Design review of a minibinder against bacterial AroM

The starting design is a helical minibinder of 64 residues, and the prediction finds no reliable way to seat it on its target, the bacterial AroM protein. All structures and outcomes here come from comparing computed models, and none is measured.

Target sequence: MKKKIGAITIGQSPRTDVVPEIKAVVGNNIEILEAGALDGLTKDEIDRFIIEKDDYILVSKLRDGSSVKFAERNILERLQKCIYELEDNGAEIIVFICTGCFPDVFKSRKLLIYPQKILHSVVPKISNNKIGIFTPVKDQIKQCYEKWSESGKHIEVVSASPYGDIDKIREAAFSMKEKDVDIIVMDCIGYNMKMKVMVREITGKPVILPRTLVGRIVAEMFD

Starting design: RRPTFDELFQESDELDELAQEFAREFFAELGRRGDTADFRSSRRARARRFDRALDAFMRRKGRY

This is the structural model for those sequences.
Amino acid sequence: MKKKIGAITIGQSPRTDVVPEIKAVVGNNIEILEAGALDGLTKDEIDRFIIEKDDYILVSKLRDGSSVKFAERNILERLQKCIYELEDNGAEIIVFICTGCFPDVFKSRKLLIYPQKILHSVVPKISNNKIGIFTPVKDQIKQCYEKWSESGKHIEVVSASPYGDIDKIREAAFSMKEKDVDIIVMDCIGYNMKMKVMVREITGKPVILPRTLVGRIVAEMFD
Amino acid sequence: RRPTFDELFQESDELDELAQEFAREFFAELGRRGDTADFRSSRRARARRFDRALDAFMRRKGRY
Repeated sequence: MKKKIGAITIGQSPRTDVVPEIKAVVGNNIEILEAGALDGLTKDEIDRFIIEKDDYILVSKLRDGSSVKFAERNILERLQKCIYELEDNGAEIIVFICTGCFPDVFKSRKLLIYPQKILHSVVPKISNNKIGIFTPVKDQIKQCYEKWSESGKHIEVVSASPYGDIDKIREAAFSMKEKDVDIIVMDCIGYNMKMKVMVREITGKPVILPRTLVGRIVAEMFD
Repeated sequence: RRPTFDELFQESDELDELAQEFAREFFAELGRRGDTADFRSSRRARARRFDRALDAFMRRKGRY
């Protein structure tokens, strides 16, 4: 019998743009169950969410391919429901397929794996000097500097959406090249392998891709 | 009227660069000094501290 893990998106499941690349890393012995905080909502309903000043901003792709921006606060209750659903469906662990910072408010009988916590524990220990960060939209730049501030490292941030024109990723990579960082994190689960390869080739620097890092951590736990 | 960080970031390349300079310095100093009390503060309290520091920075740059 395959081991079952839960994958929570802050957007809509299934993440057919994300989960296949994770699956490729974890292998065929693991079944990935998905739940999404925006499952069952229309874009109009999501667009009516109120974003207040200083909210933590999340960006996600919907099932129809469109992109949405909303506050983390808008979906905390829905994320808790996703956790219960995944537990009920037999998930042995639950992984957030999101690099967002979440408050410590969730209840679960299973381990909750947060890519943000892993990245922020590991990347500063690898870097000798400067860390380069890609974040999806300009509205997330302040929160990006804030979330990486505990590293004690100099942080350089550029924005380029993983859901838009790939030429924006290329432009951001050239900008990052000029900042002379020693490691780059593409700080969203939405960034894919094609973008990682492009950024690495342009900058000449090591690049960490959260979606495949999540896959490697899961594989380590269950291989 | 004082622009927000996000407004500065979107208005021009010069203001984008100033906002980046401020954010890099503000958060780098916070991290280097190990000021963990700020990280435990509410998100709103941290935002107010950031806004006050931004205002002071922009006044030093002659933008206010």

Each variant is made from the parent, the best design so far. Swaps and numbered positions always belong to the binder.

The first variant swaps Q to H at position 20, in helix 2, where the glutamine has no contacts that can be trusted. Against the parent, it likely wins on predicted binding by a wide margin. The binder now settles with H20 against target I141, Y145 and V157, hydrogen bonded to Y145. The ring probably suits this patch by offering both a flat face and a polar edge. This variant becomes the parent.

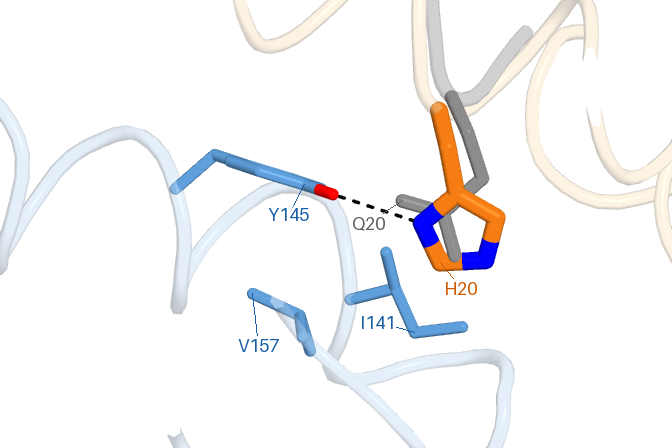
Q to H at position 20, with the old side chain gray, the new one orange, and target I141, Y145 and V157 blue. These views use one predicted model apiece and draw its polar contacts as dashes; only those that persist from model to model count as bonds in the text.

Next come F to W at position 9, D to K at 16 and F to A at 27. F9 rests on target K138 and I141, D16 forms a salt bridge with that lysine, and F27 covers target K142, Y145 and E146. The computed verdict is strongly detrimental, and the binder loses its defined placement. Charge reversal beside the lysine and altered ring packing are plausible causes, though neither is isolated.

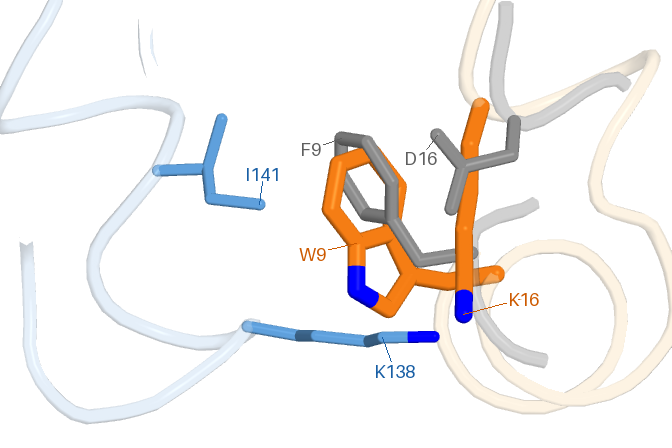
F to W at position 9 and D to K at 16, overlaid on the parent's pose near target K138 and I141.

Another variant swaps R to H at position 24, R to K at 43 and D to S at 51. R24 touches target Y145, H154 and I155 and pairs with E156. R43 pairs with target E52 and D55, and D51 with target K53. According to the prediction, the swaps make the binder far worse at holding the target. No dependable arrangement remains, perhaps because several salt bridges are disturbed together.

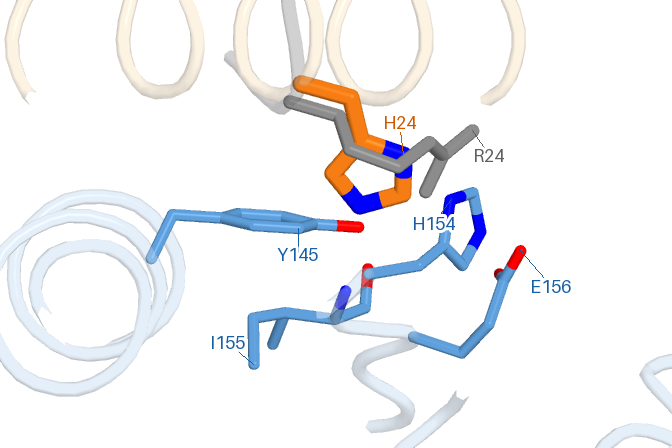
R to H at position 24, overlaid on the parent's pose near target Y145, H154, I155 and E156.

D to G at position 16, H to N at 20 and R to K at 43 alter the partners of target K138, Y145 and D55, respectively. Applied to this binder, they are predicted to be highly detrimental to binding. The docking becomes uncertain. Glycine may loosen helix 2 while removing a charge, and asparagine lacks histidine's ring.

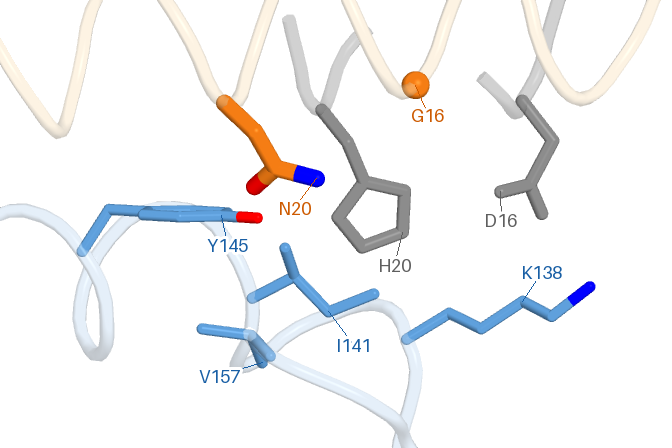
H to N at position 20 and D to G at 16, overlaid on the parent's pose near target K138, I141, Y145 and V157.

Within helix 2, D to Y at position 16, R to H at 24 and F to H at 27 replace the partners of target K138 and E156 and a ring against Y145. The computed call is that binding is sharply down. The model cannot place this variant securely, plausibly because it gives up charge pairing and nonpolar surface at once.

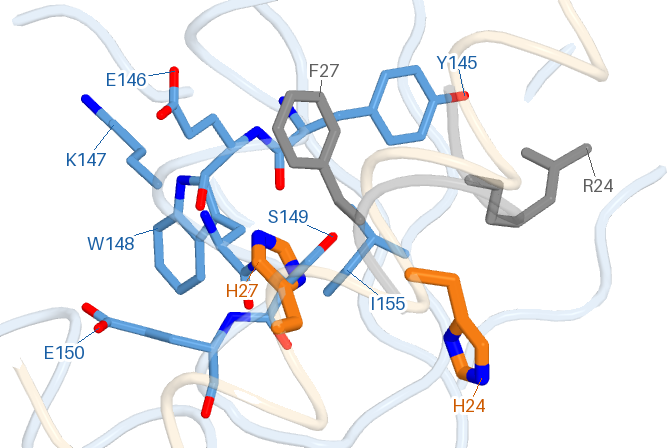
F to H at position 27 and R to H at 24, overlaid on the parent's pose near target Y145, E146, S149 and I155.

The next variant combines E to D at position 11, H to Q at 20 and G to A at 62. Of the old residues, only H20 steadily touches the target, at I141, Y145 and V157. The swaps are predicted to leave a poorer binder than the parent. Q20 keeps its hydrogen bond and contact with target Y145 but misses I141 and V157, which probably explains the decline. The contacts do not make clear why this variant stays seated when the start, also carrying Q20, does not.

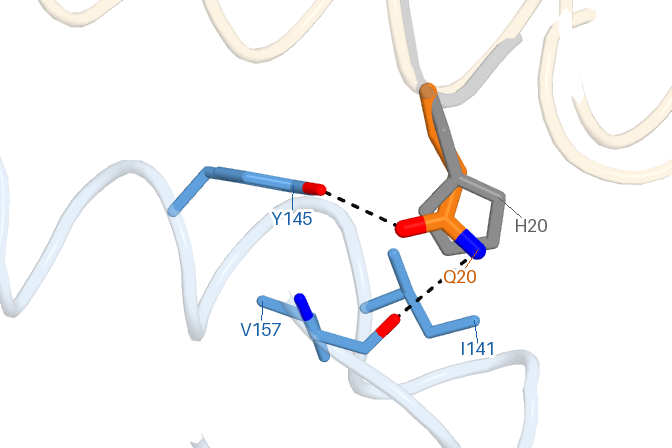
H to Q at position 20, beside target I141, Y145 and V157.

F to L at position 9 and F to Y at 27 come with R to E at 59. F9 meets target K138 and I141, F27 lies across target K142, Y145 and E146, and R59 has no lasting partner. Against the parent, this set likely loses heavily on predicted binding. With no credible docking to inspect, the loss cannot be assigned to one swap.

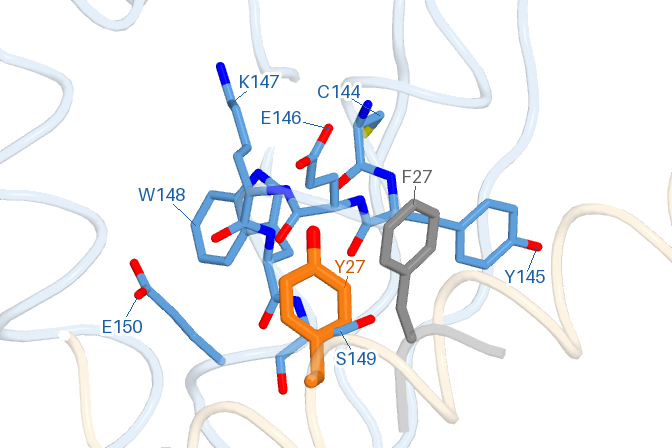
F to Y at position 27, overlaid on the parent's pose near target Y145, E146 and S149.

F to R at position 27 is then combined with R to K at 46 and A to L at 47. F27 covers the target's Y145 patch, R46 grazes target E146, and A47 sits against target D54. The modelled verdict is severely detrimental, with no settled complex. A flexible, charged chain may replace the ring poorly, and leucine may crowd the target's loop.

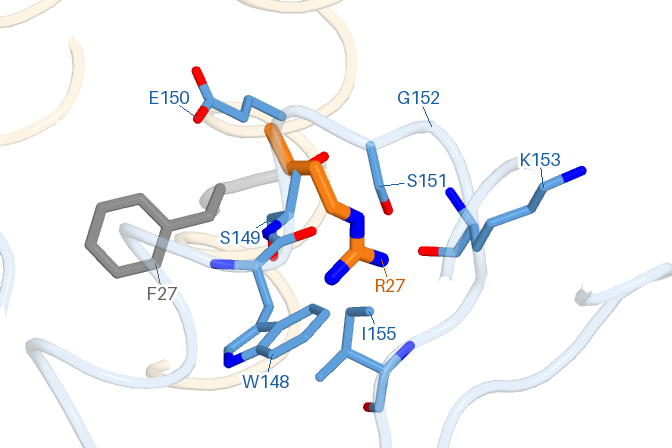
F to R at position 27, overlaid on the parent's pose near target S149, E150 and G152.

F to L at position 9 is tried alone. The phenylalanine leans on target K138 and I141, with a backbone hydrogen bond to the lysine. According to the prediction, the swap makes the binder much worse at holding the target. Its placement is no longer reliable, suggesting that this particular parent depends on the ring's size or shape.

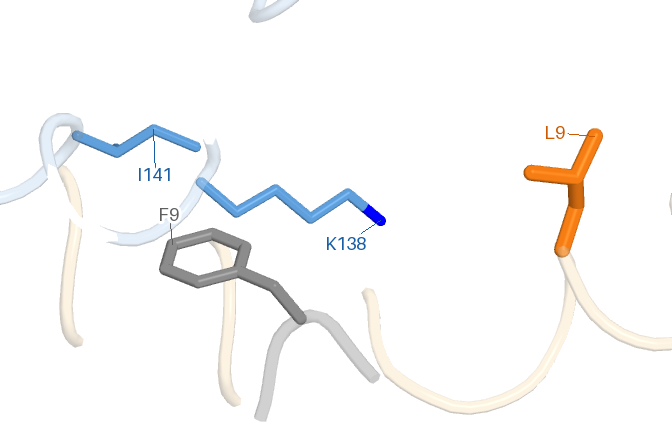
F to L at position 9, overlaid on the parent's pose near target K138 and I141.

The following variant swaps F to Y at position 5, R to N at 24 and F to S at 27. F5 touches target K142, while R24 and F27 both meet target Y145. Together the swaps are predicted to be very detrimental to binding. No clear binding mode emerges, possibly because the shorter side chains cover too little of the target helix.

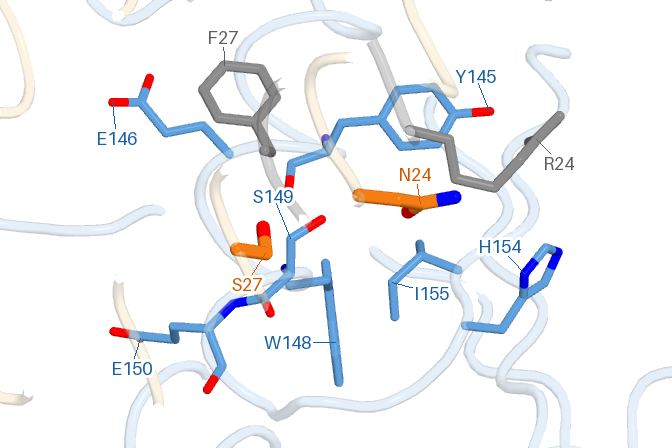
R to N at position 24 and F to S at 27, overlaid on the parent's pose near target Y145, E146 and H154.

D to K at position 6, R to V at 24 and F to D at 50 come next. D6 lies near the like-charged target D139, R24 engages target Y145 and E156, and F50 rests on target K142. The call is that predicted binding is far down, and the binder has no definite seat. Any relief of repulsion at position 6 seems outweighed by lost packing and charge pairing.

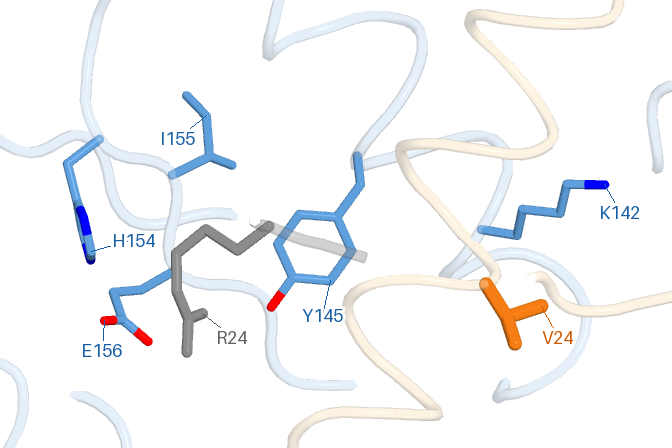
R to V at position 24, overlaid on the parent's pose near target Y145, H154 and E156.

Another set swaps D to E at position 16, G to R at 31 and D to Y at 38. D16 pairs with target K138, while the other two make no consistent contact. The set is predicted to leave a far better binder than the parent. E16 keeps the salt bridge, R31 lies against target G152 and H154 and hydrogen bonds to the latter, and Y38 touches and hydrogen bonds to target E146. Binder F27 and F39 also reach target S149, although R24 loses its hydrogen bond to target Y145. The broader footprint probably helps, but no swap earns the credit alone. All three are carried forward.

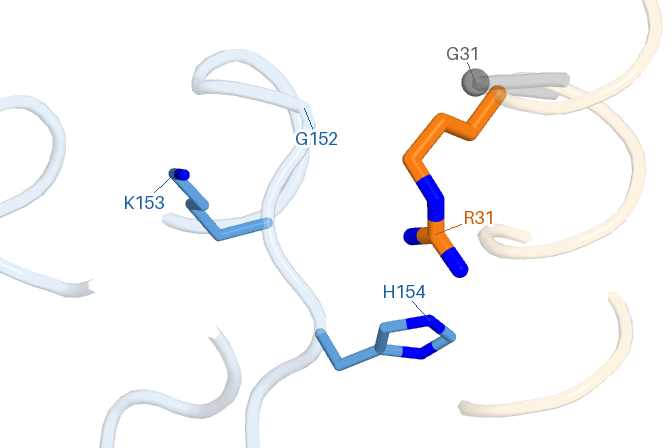
G to R at position 31, with the old binder overlaid on the new pose near target G152, K153 and H154.

R to H at position 46 changes a helix 4 residue that now forms a salt bridge with target E146. Applied to this binder, it is predicted to be detrimental to binding. Histidine only brushes the glutamate, and binder Y38 loses its packing there too. A shorter, mostly neutral side chain probably cannot stand in for arginine, so the parent keeps R46.

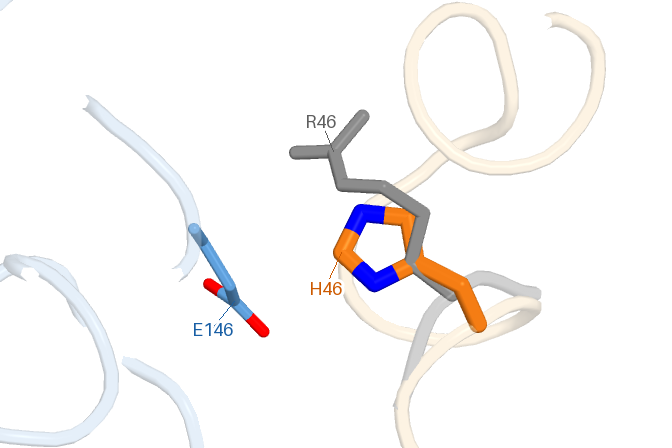
R to H at position 46, beside target E146.

F to L at position 9 is combined with R to N at 24 and F to W at 50. F9 contacts target K138 and I141, R24 meets target Y145 and E156, and F50 touches target K142. The predicted verdict is beneficial. L9 keeps both neighbours and adds a backbone hydrogen bond to target K138, W50 stays on target K142, and N24 makes only glancing contact. Binder Q10 picks up target K138 and D139, and F5 reaches target I141. Since leucine alone fared badly earlier, the broader interface or the accompanying swaps may compensate. This variant becomes the parent.

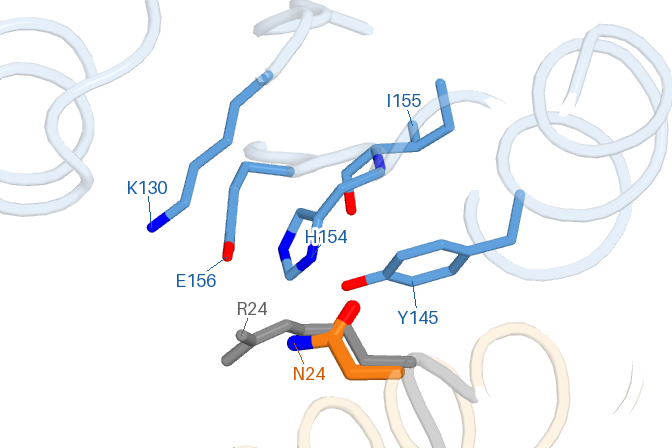
R to N at position 24, beside target Y145, H154, I155 and E156.

The next variant swaps D to S at position 6, A to E at 23 and F to N at 27. D6 skims target K138, D139 and K142, A23 sits against target Y145, and F27 covers target Y145, E146 and S149. According to the prediction, the binder becomes far worse at holding the target. It has no trustworthy placement, plausibly because polar groups replace the nonpolar surface around the tyrosine.

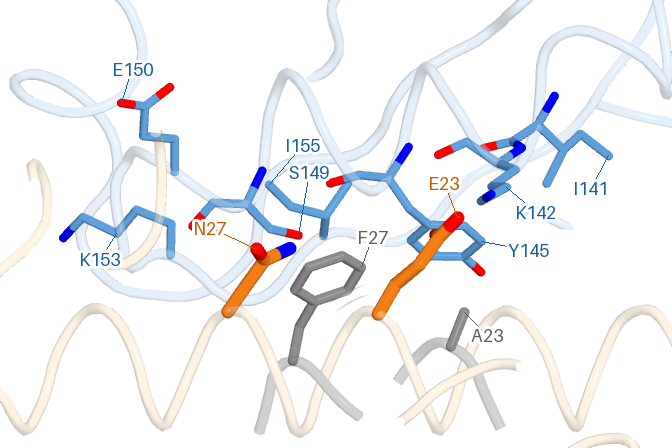
F to N at position 27 and A to E at 23, overlaid on the parent's pose near target K142, Y145 and S149.

The best design overall differs from the start by carrying L9, E16, H20, N24, R31, Y38 and W50. Its modelled interface is confident, and its predicted binding is far better than the start's.

Final design: RRPTFDELLQESDELEELAHEFANEFFAELRRRGDTAYFRSSRRARARRWDRALDAFMRRKGRY

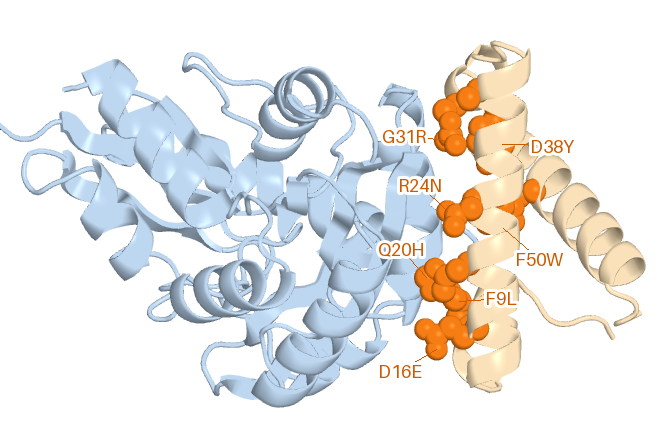
The final complex, with the target pale blue, the binder pale orange and side chains that differ from the start as orange spheres.

The predictions favor a binder that surrounds target Y145 with histidine at position 20, alanine at 23 and phenylalanine at 27. Histidine has the support of a single swap, while the other two are changed only in combinations. Hydrophobic side chains at positions 5, 9 and 50 cover target I141 and the neighbouring K138 and K142.

Around that centre, the models favor complementary charges: an acid at position 16 for target K138, arginine at 46 for target E146, arginine at 43 for target D55 and aspartate at 51 for target K53. Arginine at 31 and aromatic rings at 38 and 39 extend the interface over the target's H154 loop and its E146, S149 and E150.

The predictions argue against histidine at position 46 and against combinations that remove binder H20, F27 or the acid at 16. Positions 9 and 24 depend on context, as leucine and asparagine appear in an improved design only together, with W50 and the broader interface in place.